# Interface edits in a minibinder for a Streptomyces immunity protein

The target was a contact-dependent growth inhibition system immunity protein from an unclassified Streptomyces, possibly a single domain of it.

Target sequence: MPEPADRSRSLEQLEGQRWPDPPEDTTSMVKNVHELRRRPIGELQPHELARLIGQDVGLPWLLPVAVEILRDGAPRQAAGG

Starting minibinder sequence: MPKFKAKKKIEDYSDEELEEIHREALSRWEKEQAANGGPPSPFEILAMLVARKAAKELEKLRKARQ

Predicted starting complex, target first:
Amino acid sequence: MPEPADRSRSLEQLEGQRWPDPPEDTTSMVKNVHELRRRPIGELQPHELARLIGQDVGLPWLLPVAVEILRDGAPRQAAGG
Amino acid sequence: MPKFKAKKKIEDYSDEELEEIHREALSRWEKEQAANGGPPSPFEILAMLVARKAAKELEKLRKARQ
């Protein structure tokens, strides 16, 4: 199967595992990680990938996506930075 | 260098694949640090994390062989 088809799937789909909804009183970071698992991995932005990778979520699927971004993306400095 | 194919498990990556991931991420991390005098960008943070995870997985594989 071509690699672009994997990019259209979420970690939830690729791993074949649905995480239960987080508790109502959990942190915003935990809620965000749960939501990012449902996003197509090809749509994840660098900061979203960093969040997942830093939490050891989806590493085997995300490492190739991240490397492609790191090869292709040009650094952009924030104005006033 | 050919594109990496995603794996179901981190253990399915070979030493060579992990070494290349580490090299690519470390190279990008160093370039971002040299170009940036302010807070790290999302690209710098991503590169740092990818490099650290690849290095950690390589260390685990090397110890398993000793």

All structures and binding effects described here were computed predictions, and none was measured experimentally.

## The N-terminal loop

The first design made the edits M1→N, K3→E and I10→L in the binder's N-terminal loop. M1 had only grazed target R71, K3 had brushed target E68 and R71, and I10 had lain lightly against target L59, P60 and L63. Checked in silico, the combination looked like an upgrade, and it became the template, the best design so far and the basis for further edits. N1 had no steady contact, while E3 rested against target P2, close to the like charge of target E68. L10 packed on target L59, and binder K7 gained a backbone hydrogen bond with target P60. The loop may have been better seated, although no single edit could be credited.

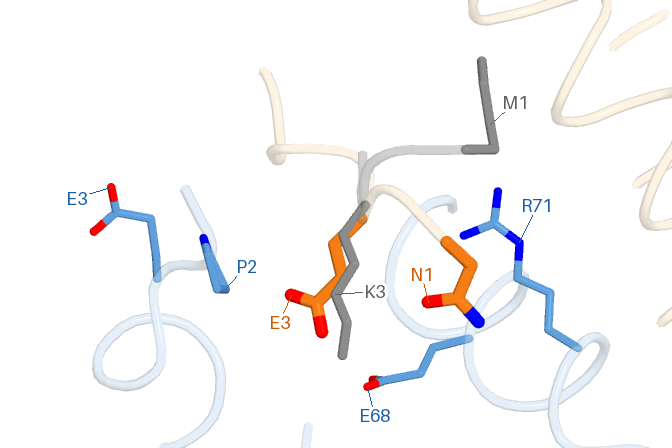
K3→E and M1→N near target P2, E3, E68 and R71, with old side chains in gray, new ones in orange and target residues in blue. Dashes in these pictures mark polar contacts in a single prediction; the text follows the consensus of the predictions, so the two can differ.

## The start of the second helix

The edit F43→L replaced a ring in the second helix that lay against target P46, I69 and P75. Once it was introduced, the predicted interaction persisted essentially unaltered, and the template was kept. L43 only skimmed target P46, I69 and L70, which suggested that close packing here contributed little.

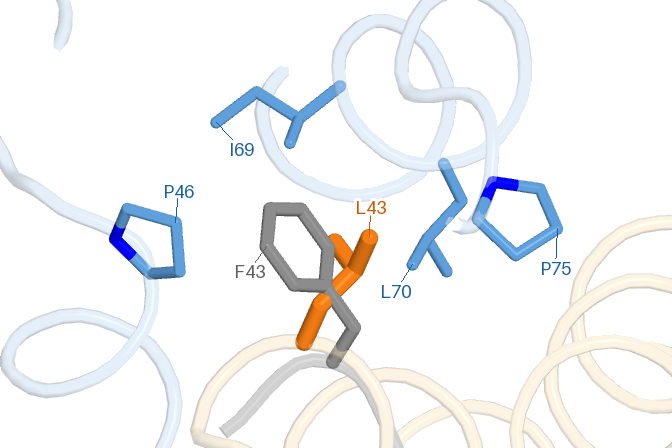
F43→L beside target P46, I69, L70 and P75.

F43→Y added a hydroxyl to the same ring. Carrying this edit, the modelled complex appeared as stable as the template's, so phenylalanine stayed. Y43 still met target P46 and I69 but not P75, and binder E3 lost its contact with target P2. The position seemed to accept aromatic and aliphatic side chains alike.

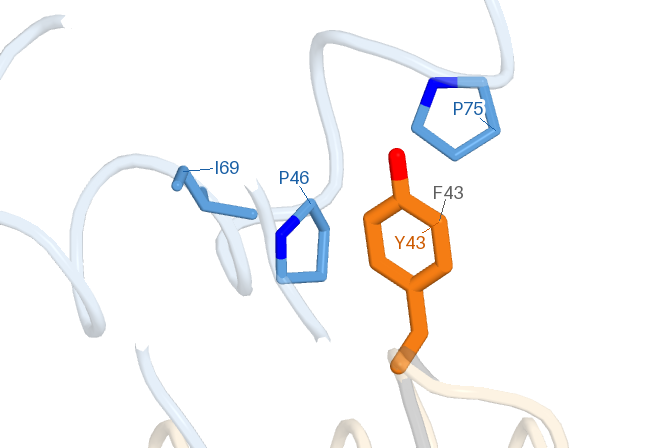
F43→Y beside target P46, I69 and P75.

## The loop and helices around target P60 to R71

The next design combined K7→L in the loop with E24→R and E32→A in the first helix. K7 had made the backbone hydrogen bond to target P60, E24 had packed on target V67 and R71 and formed a salt bridge with the latter, and E32 had no steady partner. With these edits in place, the binder was predicted to underperform the template by a wide margin. The pose shifted, L7 lay against target D6 and W61, and A32 remained free. Binder P2 lost its backbone hydrogen bond to target R71. R24 brought a positive charge close to that arginine, so repulsion was a plausible cause, though it was not tested alone.

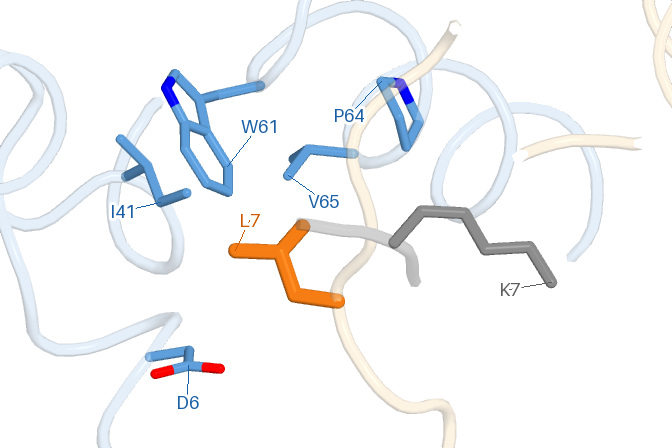
K7→L among target D6, I41, W61, P64 and V65, with the old binder laid onto the new pose.

F4→L and K8→I in the loop were joined by A47→I in the second helix. F4 had covered target P64, V67 and R71, K8 had rested on target W61, and A47 had touched target L70. In silico, the set looked like a large downgrade and was dropped. In a shifted pose, L4 had no steady contact, I8 met target D6 and W61, and I47 still touched target L70. Binder A6 came away from target W61. A branched side chain replacing the small alanine may have displaced the helix, but the loop edits could equally have been responsible.

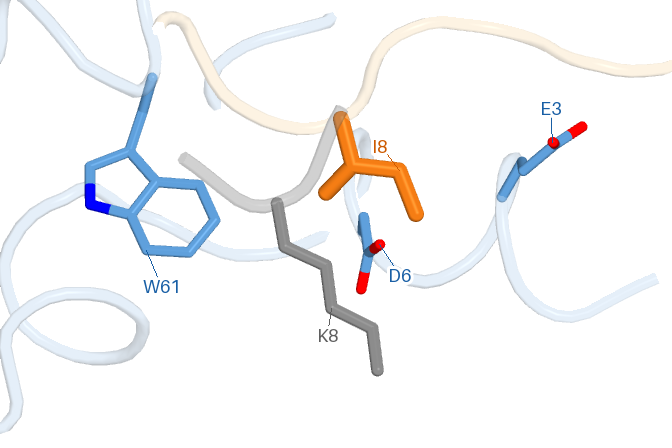
K8→I near target E3, D6 and W61, with the old binder laid onto the new pose.

Another design paired the loop edits K8→L and L10→F with L46→D in the second helix. K8 and L10 had packed on target W61 and L59 respectively, while L46 had sat in a nonpolar patch formed by target P46, L49, A50, A66 and L70. Once these edits were introduced, the predicted interaction weakened sharply, and the template stood. No reliable pose emerged, so new contacts could not be assigned. Burying a carboxylate without a partner is costly, which made D46 the leading suspect.

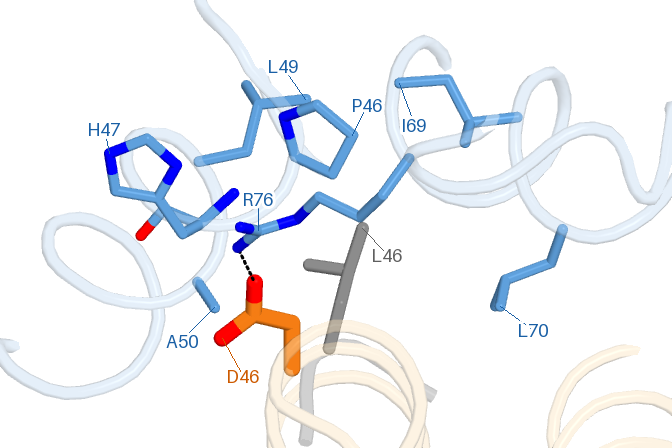
L46→D among target P46, H47, L49, A50, I69, L70 and R76.

I21→Q and E32→S in the first helix came with K53→H in the second. I21 had packed on target L63 and V67, E32 had been free, and K53 had lain along target I53 and L59 while forming a salt bridge with target D56. Carrying these edits, the modelled complex appeared far less stable than the template's, and they were discarded. The binder could not be placed with confidence. Glutamine would bring polarity to a hydrophobic contact, and a shorter, mostly neutral histidine would be unlikely to keep the salt bridge. Either might have contributed.

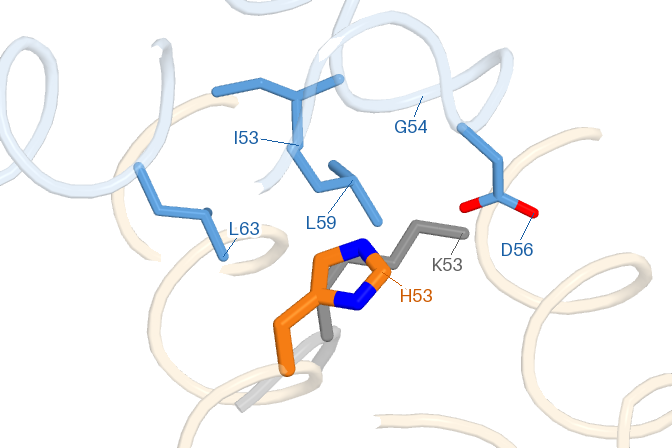
K53→H near target I53, G54, D56, L59 and L63.

K8→W was tried alone, at the loop position resting on target W61. With it in place, the binder was predicted to underperform the template, which was retained. W8 still touched target W61, but the pose shifted, and binder P2, E3 and F4 lost contacts with target R71, P2 and P64 respectively. The rigid indole perhaps fitted only at the expense of the rest of the loop, whereas lysine could bend along the target's ring.

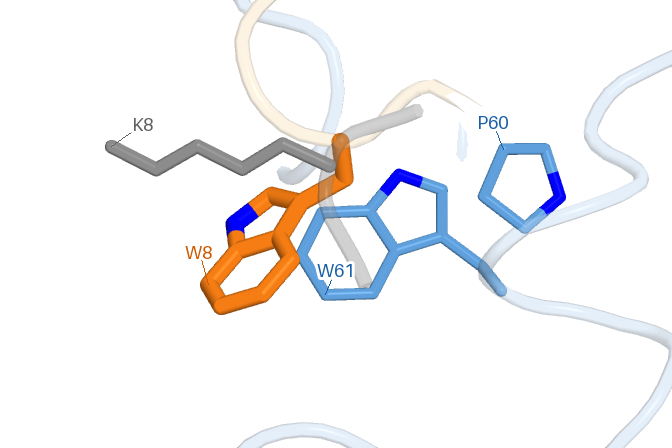
K8→W beside target P60 and W61.

## The helices around target L70

E32→F placed a ring at a first-helix position that had no steady target contact. Checked in silico, it looked like a wash and was not adopted. F32 reached target L70 and P75, while binder E3 lost touch with target P2. Extra nonpolar contact at this edge apparently brought no net benefit.

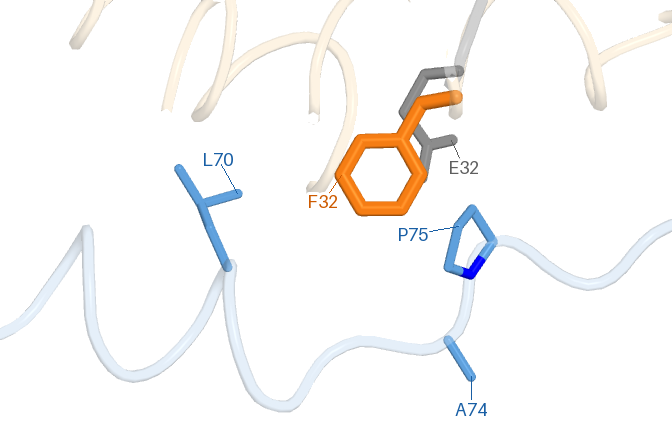
E32→F near target L70, A74 and P75.

R28→K in the first helix was combined with L46→T and V50→I in the second. R28 had packed on target L70 and hydrogen-bonded to its backbone, L46 had filled the nonpolar patch, and V50 had touched target L63 and L70. Once the edits were introduced, the predicted interaction weakened greatly, and none was kept. The model gave no trustworthy pose. Each replaced residue had touched target L70, so a smaller, more polar threonine, a bulkier isoleucine and the loss of the guanidinium may together have spoiled the fit around it.

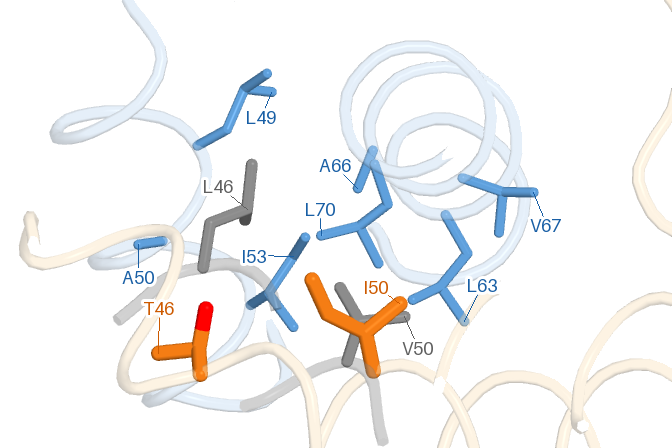
L46→T and V50→I among target L49, A50, I53, L63, A66, V67 and L70.

## The loop and first helix near target R71

The loop edits E3→P and K9→H accompanied E24→V in the first helix. E3 had touched target P2 near E68, K9 had grazed target P60, and E24 had held its salt bridge with target R71. Carrying these edits, the modelled complex appeared as stable as the template's, which stayed in use. P3 brushed target E3 and E68, H9 still grazed target P60, and V24 packed on target V67, L70 and R71. The salt bridge and the backbone hydrogen bonds of binder P2 and K7 were gone, so none seemed indispensable.

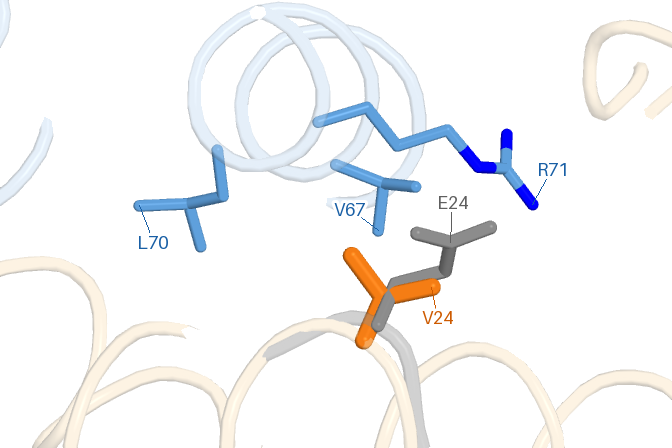
E24→V against target V67, L70 and R71.

F4→I exchanged the loop ring that covered target P64, V67 and R71 for a branched aliphatic side chain. With this edit in place, the binder was predicted to outbind the template, and the design became the new template. I4 made only glancing contact with the same residues, and binder E3 no longer packed on target P2. The contacts did not explain the gain.

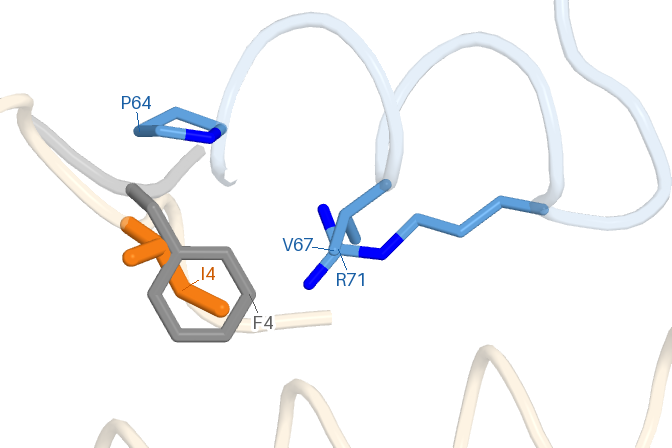
F4→I near target P64, V67 and R71.

E24→V was then made alone, again replacing the first-helix glutamate that lay on target V67 and paired with target R71. In silico it looked like a wash, and glutamate was retained. V24 packed on target V67, L70 and R71, binder R23 came near the like charge of target R71, and binder K31 lost a salt bridge with target D72. Added nonpolar contact may have offset the poorer electrostatics.

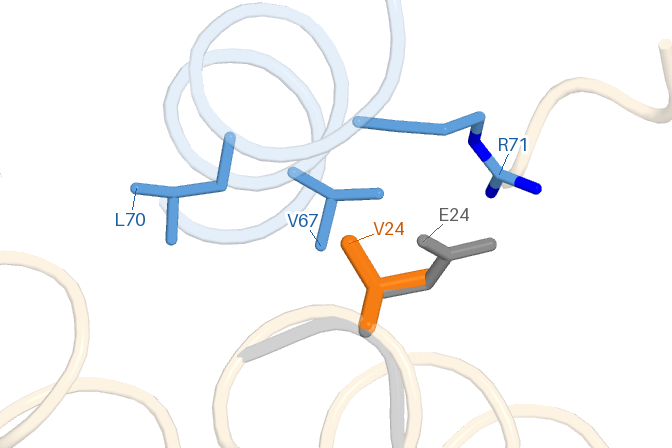
E24→V on its own, beside target V67, L70 and R71.

## Across the loop and both helices

One design brought together K9→R in the loop, R28→L in the first helix and L49→F in the second. K9 had brushed target P60, R28 had packed on target L70 and hydrogen-bonded to the backbone of target I69 and L70, and L49 had rested on target A50 and G54. Once these edits were introduced, the predicted interaction weakened markedly, leaving the template unchanged. In a shifted pose, R9 still brushed target P60, F49 touched only target G54, and L28 kept its packing on target L70. Leucine's side chain cannot donate hydrogen bonds, and losing those of R28 may have let the binder slide, although this edit was not isolated.

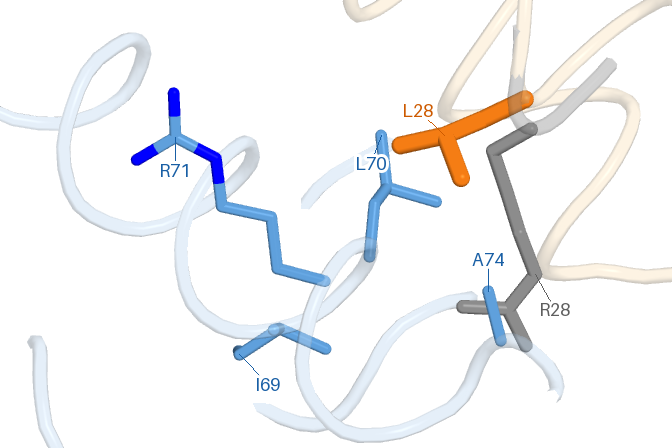
R28→L near target I69, L70, R71 and A74.

K5→N in the loop was made with E24→D and L46→Y in the helices. K5 had skimmed target P64, E24 had paired with target R71, and L46 had occupied the nonpolar patch. Carrying these edits, the modelled complex appeared much less stable than the template's, and they were set aside. Neither N5 nor D24 held a steady contact. Y46 met target P46, A50, A66, I69 and L70 but not L49, and the pose shifted, breaking loop contacts with target P60, W61 and R71. Tyrosine may have been too large for the patch, and aspartate too short to reach target R71.

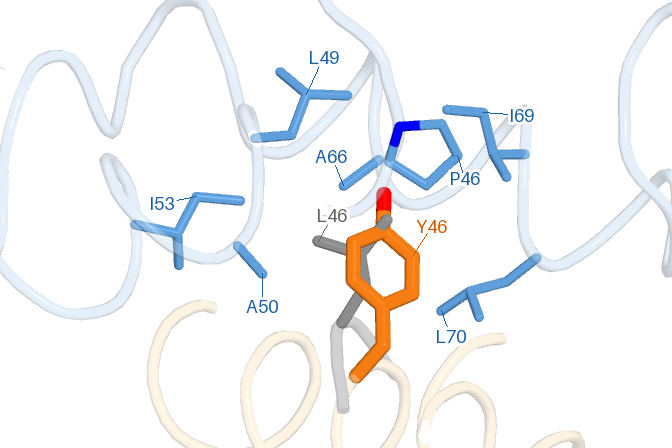
L46→Y among target P46, L49, A50, I53, A66, I69 and L70.

A6→Y and K8→I changed loop residues that rested on target W61, while L46→R changed the second-helix leucine in the nonpolar patch. With these edits in place, the binder was predicted to fall far short of the template, and none was carried forward. No dependable pose was found. Arginine probably suited the patch poorly, being long and charged, though crowding beside target W61 could also have contributed.

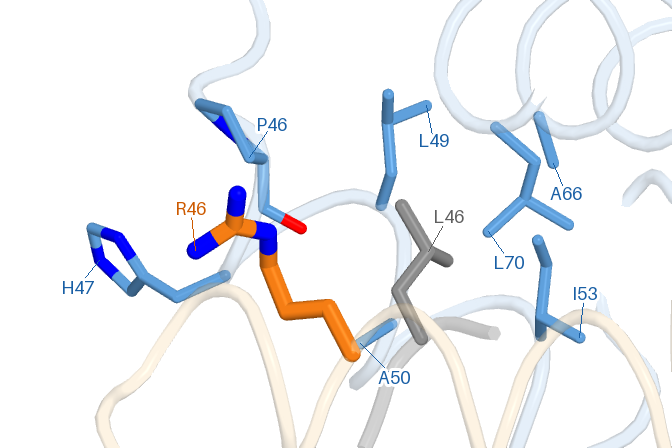
L46→R among target P46, H47, L49, A50, I53, A66 and L70.

K5→Q removed the charge from a loop residue that had only skimmed target P64. Checked in silico, it looked like a wash, so lysine remained. Q5 lightly touched target M1, E3 and P64, consistent with a peripheral position where charge mattered little.

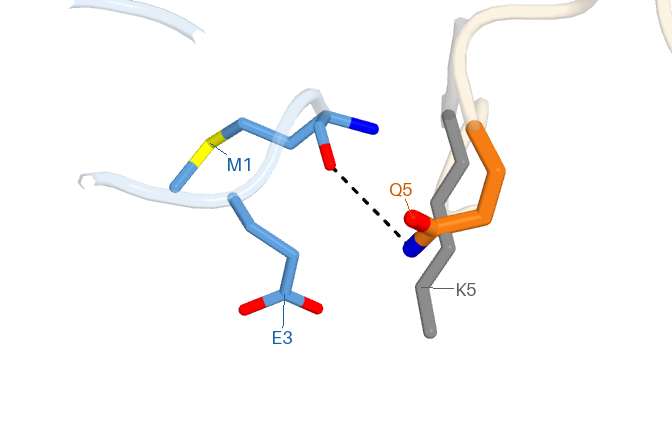
K5→Q near target M1 and E3.

L49→W enlarged the second-helix residue lying on target A50 and G54. Once it was introduced, the predicted interaction persisted much as before, and the template was kept. W49 touched target G54 but not A50, while binder K53 gained contact with target G54 and L59. The site appeared to have room for a large ring without rewarding it.

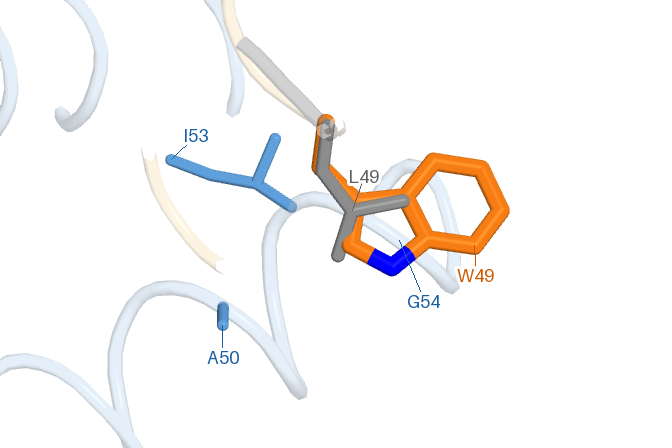
L49→W beside target A50, I53 and G54.

## The interface as a whole

The best design carried M1→N, K3→E, F4→I and I10→L, all in the N-terminal loop. It had a confidently modelled interface and was predicted to bind far better than the starting design.

Final minibinder sequence: NPEIKAKKKLEDYSDEELEEIHREALSRWEKEQAANGGPPSPFEILAMLVARKAAKELEKLRKARQ

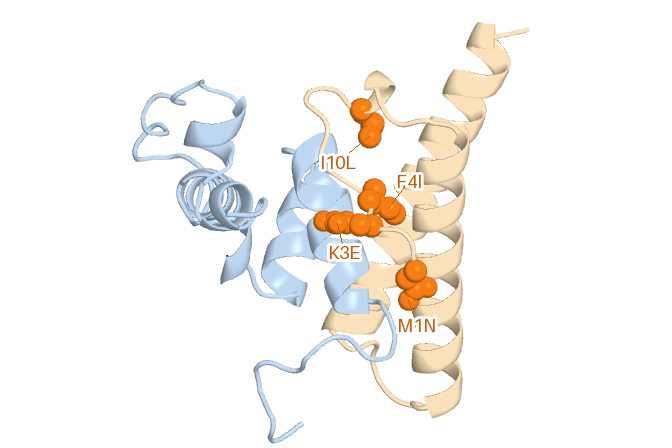
The final complex, with the target in pale blue, the binder in pale orange and side chains that differ from the start as orange spheres.

The predictions favored a nonpolar core with leucine at binder position 46, set against target P46, L49, A50, A66 and L70. Every design with a charged, polar or aromatic replacement there fared far worse, although each also carried other edits. Around that core, the best design kept compact A47 and V50 on target L70, and I21 on target L63 and V67. Its polar anchors included R28 on the backbone of target I69 and L70, K53 on target D56, and E20 and E24 on target R71. Position 24 accepted valine as well as glutamate, whereas arginine and aspartate appeared only in much poorer designs.

In the loop, the predictions favored isoleucine over phenylalanine at position 4 and flexible lysine over tryptophan at position 8. Small A6 beside target W61, L10 on target L59, and the hydrogen bonds from K7 and Y13 to the backbone of target P60 completed that side. Binder positions 5, 32, 43 and 49 tolerated the single edits tried but gained nothing from them. On this computed evidence, the changes to avoid were charge or a different size in the core, the loss of arginine at position 28, a positive residue at position 24, and added bulk against target W61.